# Substitutions in a minibinder against cytochrome c-555

The target is cytochrome c-555.

Target sequence: MKRTMIVVTTLLLGAGAVMAQQEVAVQQDNLMRSQARSLYTVILKMTKGDIPYDQKAADEAIANLETDVAKIAKTFEVNPKQDVVNATYGASPKVWKNKADFDSKIPPVQKAIAQVKGKITDVASLKAAYTAINDRCTDCHETYRLKLK

Starting minibinder: MKTIKELAKMPGLTSFQAYDAQMEMVKQGALASEIREFADRNPKNSWRIIFLLDEMVEEGKVKED

Predicted structure:
């Protein structure tokens, strides 16, 4: 009787845990894709003239990056132990083996964003902002992102 | 001007250079598989190359093969 209830409860908790872990993996992927839209789809394309320079759009993209970067530590707190289906890239297990080090990579990105806020006035200053921010993102990704395919 | 095959094989590009090469490949009508080959040869830029590729396929600017 107690063993049967424990097994049923464990199965229900196990199924719920798998569903919650998949949702966590999706949330982590969505957070990184939101940053990629701001940094690459808006800022990088604007620096290359593939979309028109727009001061308001540039400032919003920087503000969106600042907001998203502040969410990284908490969003990556739980190891989902799975990747998004068909993803080319995913988080390395090292994120959770070395969480303090992973989190330590975030302040340099925040500093790069803070140093460029309010200083972007043209394409040249936007290019400098892109490089400063992207280099700090790359520093983290070299250790904590895996190619899955 | 470099061809799609020549662009796909360029290694060691900076972030801006890799963007320029990818956009030139798209302009020349590169297929998704050719841009994936380019990503494989440019590991530091590869996630962004794939991210932008996925957007362009969804937008109909690049054909899946």
């Amino acid at each position: 009787m107690k063993r049967t209830m424990i097994v049923v409860t464990t199965l229900l908790l196990g199924a719920g845990a798998v569903m919650a872990q998949q949702e966590v993996a999706v949330q982590q992927d969505n957070l990184m894709r939101s940053q990629a839209r701001s940094l690459y789809t808006v800022i990088l394309k604007m620096t290359k003239g593939d979309i028109p320079y727009d001061q308001k759009a540039a400032d919003e993209a920087i503000a969106n990056l600042e907001t998203d970067v502040a969410k990284i530590a908490k969003t990556f707190e739980v190891n989902p132990k799975q990747d998004v289906v068909n993803a080319t890239y995913g988080a390395s297990p090292k994120v959770w083996k070395n969480k303090a080090d992973f989190d330590s990579k975030i302040p340099p990105v925040q500093k790069a964003i803070a140093q460029v806020k309010g200083k972007i006035t043209d394409v040249a200053s936007l290019k400098a902002a892109y490089t400063a921010i992207n280099d700090r993102c790359t520093d983290c990704h070299e250790t904590y992102r895996l190619k899955l395919k | 001007m470099k061809t799609i095959k020549e662009l796909a094989k360029m290694p060691g590009l900076t972030s801006f250079q890799a963007y320029d090469a990818q956009m030139e490949m798209v302009k020349q009508g590169a297929l998704a598989s050719e841009i994936r080959e380019f990503a494989d040869r440019n590991p530091k830029n590869s996630w962004r190359i794939i991210f932008l590729l996925d957007e362009m396929v969804e937008e109909g600017k690049v054909k899946e093969d």

All structures and binding outcomes here are computational predictions, and none has been measured.

## Phe51 to Met

The first mutant changes binder Phe51 to Met, in helix 4. Computed binding is about level with the reference, meaning the best design so far, which for now remains the starting sequence. Phe51 lies against target Arg33, Ala36 and Arg37, and methionine keeps the first two. A flexible hydrophobic chain seems an adequate substitute for the ring, without offering an advantage.

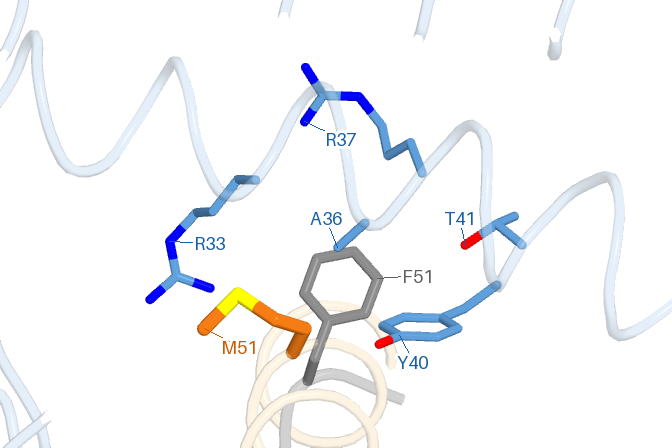
Phe51 to Met near target Arg33, Ala36 and Arg37, with the old side chain gray, the new one orange and target residues blue. The close-ups each come from a single predicted structure, whose polar contacts are dashed; some don't hold up in repeat predictions, and the text doesn't count them.

## Phe16 to Met and Phe51 to Met

Combining Phe16 to Met, in helix 2, with Phe51 to Met is predicted to impair binding. The Phe16 ring touches target Leu44, Lys48, Lys127 and Tyr130, whereas Met16 misses Lys48. Met51 again gives up target Arg37. Because Phe51 to Met is neutral alone, suspicion falls on position 16, although the two substitutions could also interact.

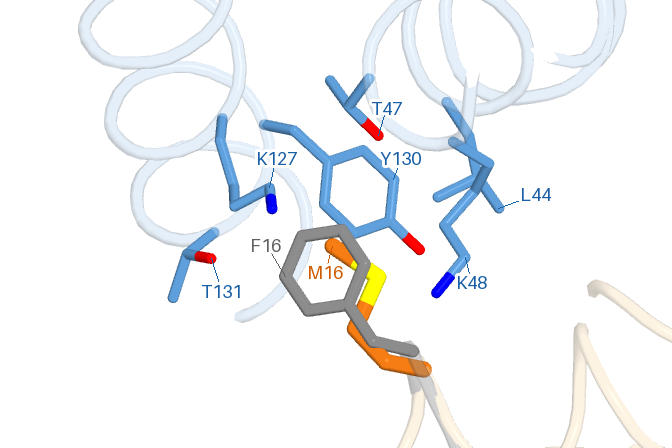
Phe16 to Met among target Leu44, Lys48, Lys127 and Tyr130.

## Tyr19 to Lys

With Tyr19 to Lys, in helix 2, computed binding goes down sharply. Tyrosine rests against target Leu44, Lys45, Lys48 and Asp50, and hydrogen bonds to Asp50. The mutant cannot be placed reliably on the target, so its contacts are unknown. Lysine could in principle pair with the aspartate, but removing the ring and bringing a positive charge near two target lysines plausibly costs more.

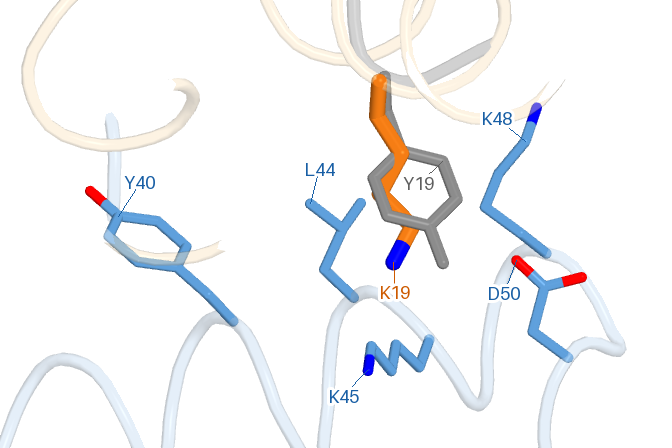
Tyr19 to Lys, overlaid on the reference pose, beside target Leu44, Lys45, Lys48 and Asp50.

## Trp47 to Ser

Changing Trp47 to Ser, in helix 4, leaves predicted binding essentially unchanged. The indole spans target Arg33, Ala36, Tyr40, Tyr89 and Arg145, while serine makes just a hydrogen bond to Arg145. That bond may compensate in part, but the contacts do not explain why so much packing is dispensable. The reference keeps tryptophan.

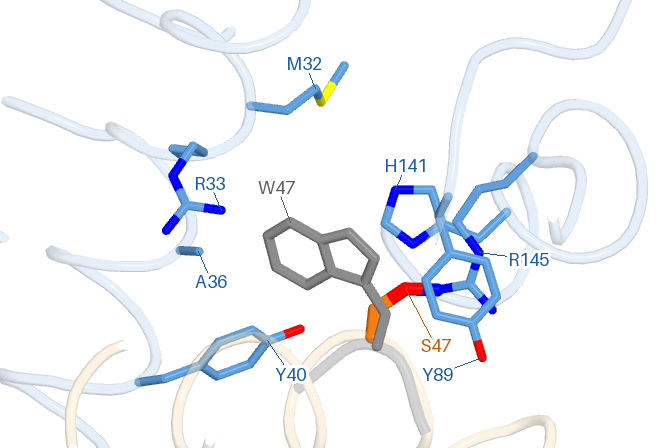
Trp47 to Ser with target Arg33, Ala36, Tyr40, Tyr89 and Arg145.

## Phe16 to Glu and Phe51 to Asp

The predicted effect of Phe16 to Glu with Phe51 to Asp is strongly negative. Glu16 trades the ring's packing for salt bridges to target Lys48 and Lys127. Asp51 pairs with target Arg145 and touches Ala36 and Tyr40. Elsewhere, binder Ser15 loses its hydrogen bond to target Tyr130, and binder Lys61 approaches the like-charged target Lys45. The new ion pairs probably cannot repay the lost packing and the cost of stripping water from two carboxylates, though neither substitution is isolated.

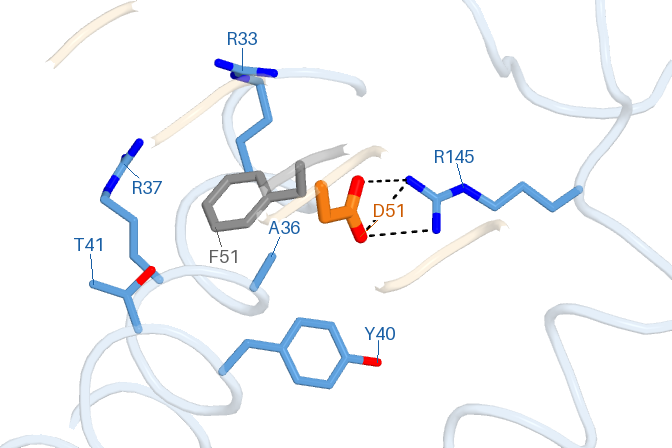
Phe51 to Asp near target Ala36, Tyr40 and Arg145.

## Ser15 to Leu

Ser15 to Leu, in helix 2, is predicted to impair binding. Serine both touches target Tyr130 and hydrogen bonds to it, and leucine can only touch it. Binder Arg48 also loses its own bond to that tyrosine and its contact with target Leu44. A small polar side chain appears to suit this spot better than added hydrophobic bulk.

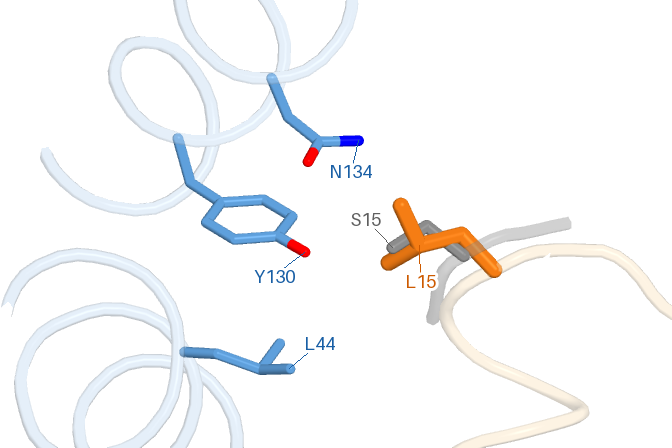
Ser15 to Leu beside target Leu44, Tyr130 and Asn134.

## Phe16 to Ile and Trp47 to Met

Computed binding goes down when Phe16 to Ile accompanies Trp47 to Met. The shorter, branched Ile16 no longer reaches target Leu44, and Met47 exchanges the indole's broad footprint for target His141 and Arg145. Binder Ser15 gains a hydrogen bond to target Asn134, apparently too little to compensate. Since position 47 tolerates serine, losing Phe16 is the likelier cause, but this pair cannot prove it.

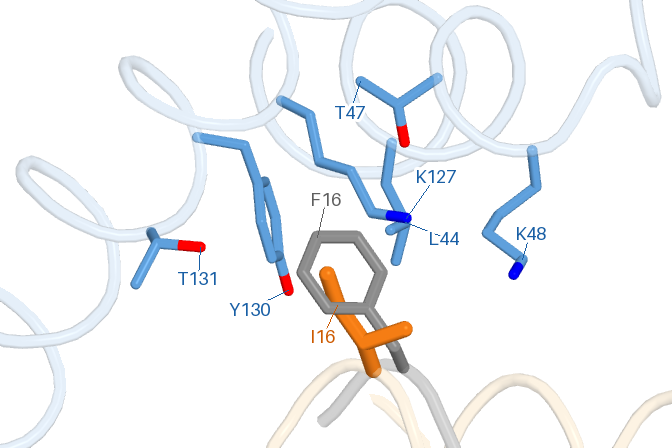
Phe16 to Ile among target Leu44, Lys48, Lys127 and Tyr130.

## Tyr19 to Asn

Tyr19 to Asn has a large negative predicted effect. Asparagine retains target Leu44 but loses Lys45, Lys48 and Asp50, including the hydrogen bond. Because this substitution adds no charge, repulsion cannot be the whole story at position 19. The side chain probably needs enough length and flat surface to lie along the target lysines and reach the aspartate.

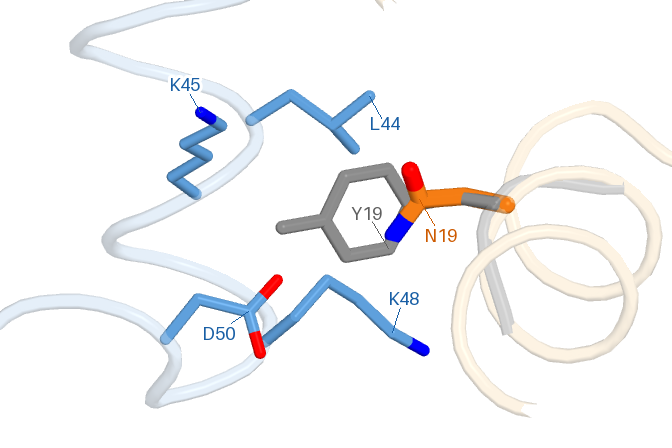
Tyr19 to Asn facing target Leu44, Lys45, Lys48 and Asp50.

## Tyr19 to Arg and Asp40 to Glu

Together, Tyr19 to Arg and Asp40 to Glu are predicted to impair binding severely. In the reference, Asp40 in helix 3 forms a salt bridge with target Lys147. The mutant has no dependable bound arrangement, so neither new side chain can be assigned contacts. Glutamate preserves the charge at position 40, and the earlier losses at position 19 make removal of the tyrosine the more plausible cause.

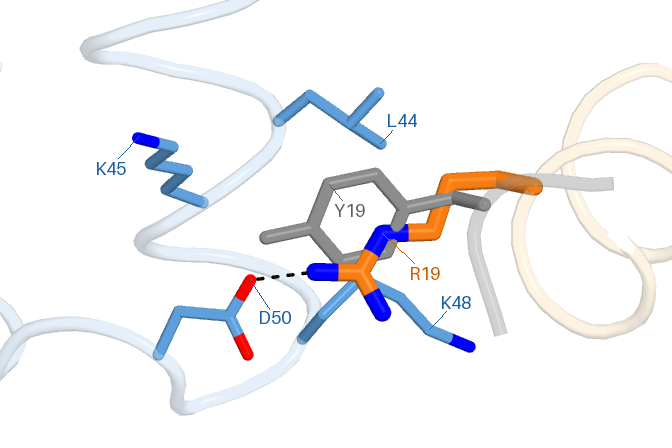
Tyr19 to Arg with target Leu44, Lys45, Lys48 and Asp50.

## Ser46 to Asn and Phe51 to Ile

For Ser46 to Asn with Phe51 to Ile, both in helix 4, the predicted effect is neutral. Asn46 keeps serine's hydrogen bond to target Tyr89, leans on that ring and adds a bond to Arg145. Ile51, like methionine, holds target Arg33 and Ala36 but lets go of Arg37. Gains and losses may cancel, or both may be unimportant. The starting design remains the reference.

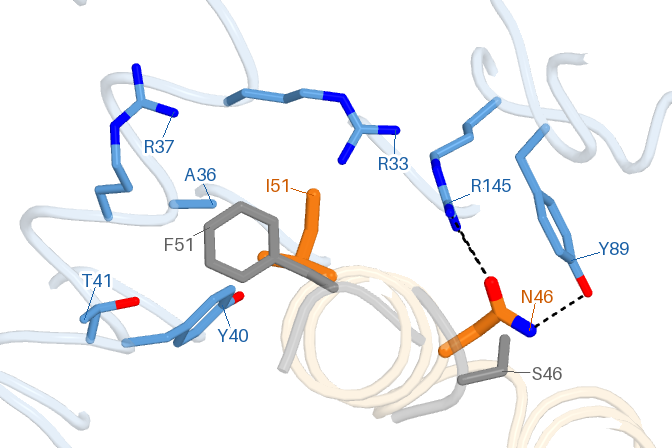
Phe51 to Ile and Ser46 to Asn with target Arg33, Ala36, Tyr89 and Arg145.

## Tyr19 to His and Phe51 to Tyr

Computed binding holds steady with Tyr19 to His plus Phe51 to Tyr. His19 loses target Lys45 but keeps Leu44, Lys48 and the hydrogen bond to Asp50, which suggests that another polar ring can do much of tyrosine's job. Tyr51 preserves phenylalanine's contacts and adds target Tyr40 and a hydrogen bond to Thr41. A gain at one site could be masking a loss at the other, and neither substitution is kept.

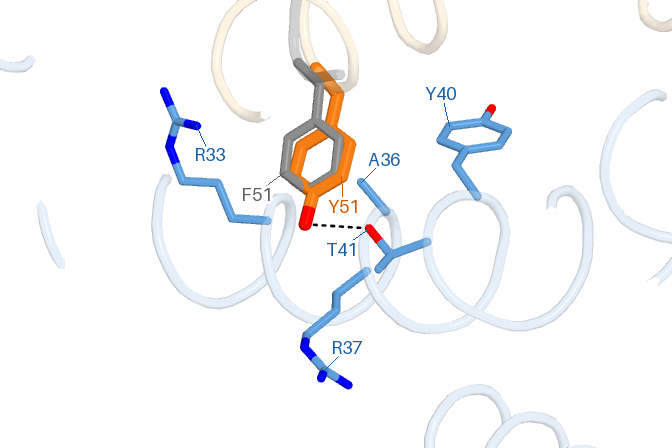
Phe51 to Tyr near target Arg37, Tyr40 and Thr41.

## Tyr19 to Trp and Phe51 to Glu

Pairing Tyr19 to Trp with Phe51 to Glu sends computed binding far down. Trp19 covers the same target residues as tyrosine but makes no hydrogen bond to Asp50. Glu51 forms a salt bridge with target Arg33 and keeps Ala36, losing Arg37. Binder Glu55 swaps its bond to target Thr41 for a salt bridge with Lys45. Either substitution could be responsible, and once more additional ion pairs do not rescue a mutant.

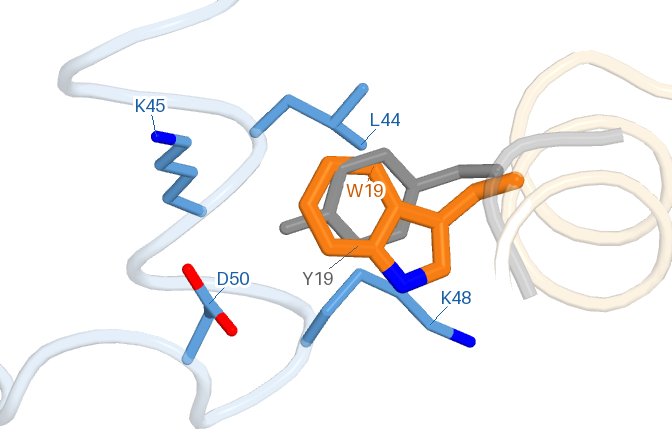
Tyr19 to Trp against target Leu44, Lys45, Lys48 and Asp50.

## Phe51 to His

Phe51 to His is predicted to improve binding, and this mutant becomes the reference. Histidine releases target Arg33, keeps Ala36 and Arg37, and adds Tyr40 and a hydrogen bond to Thr41. Elsewhere, binder Asp40 replaces Ser46 as the hydrogen bond partner of target Tyr89, and binder Arg48 loses its bond to target Tyr130.

Those two shifts also occur with the neutral Phe51 to Met, so the gain more likely comes from a ring that both packs and bonds to Thr41. Tyr51 makes that bond too, and its benefit may be hidden by the accompanying His19.

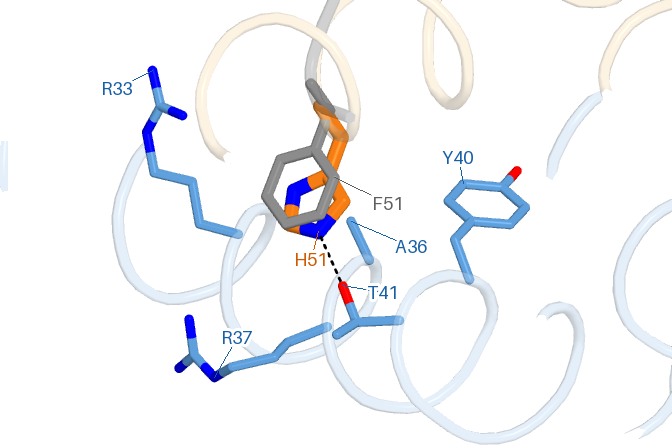
Phe51 to His beside target Ala36, Arg37, Tyr40 and Thr41.

## Arg48 to Met and Ile50 to Asn

When Arg48 to Met and Ile50 to Asn join His51 in helix 4, computed binding goes up, and both enter the reference. The contacts do not explain the gain: Met48 lies on target Tyr40 and Leu44 as arginine does, and Asn50 takes over isoleucine's contact with target Tyr89. Methionine may better suit a hydrophobic patch on a target surface rich in positive charges, but neither substitution can be credited alone.

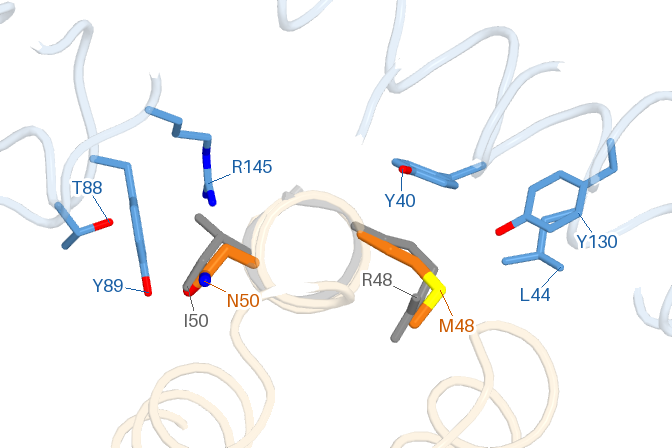
Arg48 to Met and Ile50 to Asn with target Tyr40, Leu44 and Tyr89.

## Gln22 to Met

Gln22 to Met, in helix 2, makes no appreciable difference to predicted binding compared with the new reference. Neither side chain stays in contact with the target, so the added hydrophobic surface presumably has nothing there to bury itself against. Glutamine stays.

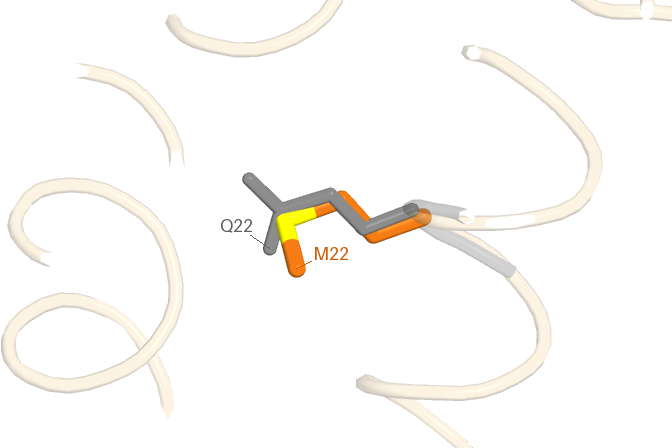
Gln22 to Met, with no target residue near enough to be drawn.

## Glu34 to Gln

The predicted effect of Glu34 to Gln, in helix 3, is neutral. Neither residue has a lasting partner on the target, and removing a negative charge away from the interface seems to matter little. The reference is unchanged.

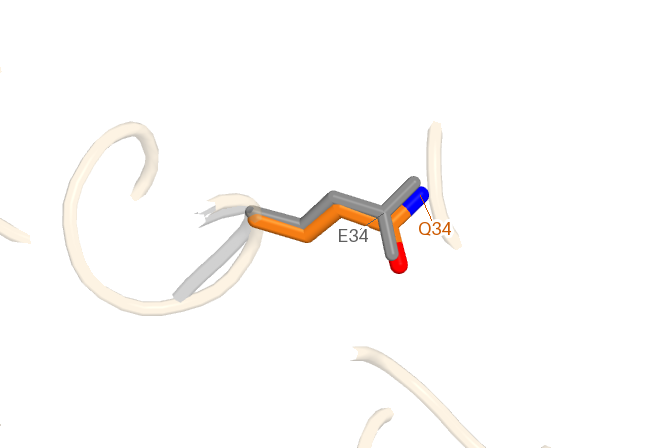
Glu34 to Gln, with no target residue close enough to appear.

## Arg36 to Lys and Asn50 to Tyr

With Arg36 to Lys and Asn50 to Tyr, computed binding stays about the same. Binder Arg36, in helix 3, only grazes target Thr88, and lysine makes no consistent contact. Tyr50 keeps target Tyr89 and adds Thr88. The larger ring brings no evident benefit in this pairing, and neither substitution is carried forward.

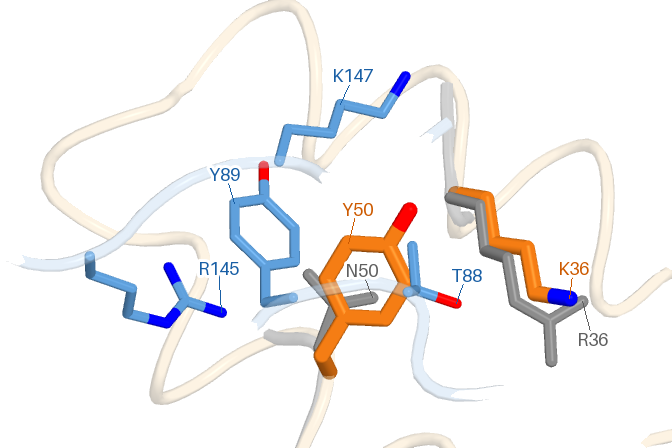
Asn50 to Tyr and Arg36 to Lys near target Thr88 and Tyr89.

## The resulting design

The best design carries Arg48 to Met, Ile50 to Asn and Phe51 to His. Its predicted binding is far better than that of the starting design, and its interface is modelled with confidence.

Final sequence: MKTIKELAKMPGLTSFQAYDAQMEMVKQGALASEIREFADRNPKNSWMINHLLDEMVEEGKVKED

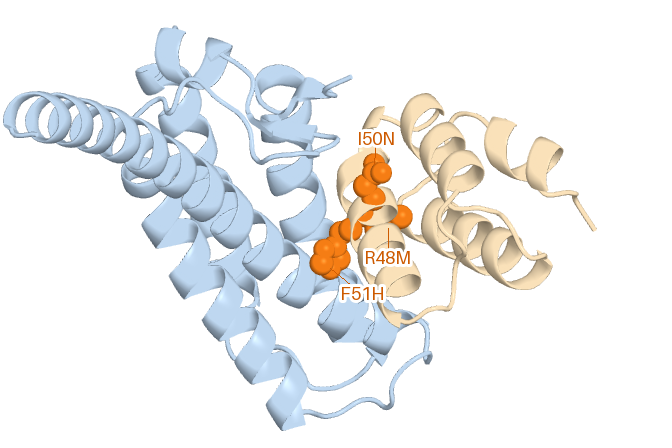
The final complex, with the target pale blue, the binder pale orange and the substituted Met48, Asn50 and His51 as orange spheres.

## What this target wants from a binder

On binder helix 2, the predictions favor a small hydrogen bonding residue at position 15, facing target Tyr130, and phenylalanine at 16, against target Leu44, Lys127 and Tyr130. Position 19 appears especially demanding. It favors a ring that lies along target Leu44 and Lys48 while bonding to Asp50, as tyrosine does and histidine can.

On helix 4, the predictions favor histidine at 51, which combines packing with a hydrogen bond to target Thr41. They also favor Met48, on target Tyr40 and Leu44, together with Asn50 beside target Tyr89. Binder Trp47 covers a broad surface, yet serine is tolerated there in the starting design. Around this core, binder Asp20, Asp40, Lys44 and Asp54 form modelled salt bridges with target Lys48, Lys147, Glu142 and Arg33, respectively, though their individual value is untested.

The predictions argue against a short or positively charged residue at 19, leucine at 15 and giving up the ring at 16. Despite the target's many lysines and arginines, every mutant with an acid at 16 or 51 has far lower computed binding, albeit always with a second substitution present. The favored pattern preserves ring packing and adds hydrogen bonds where a target partner lies within reach.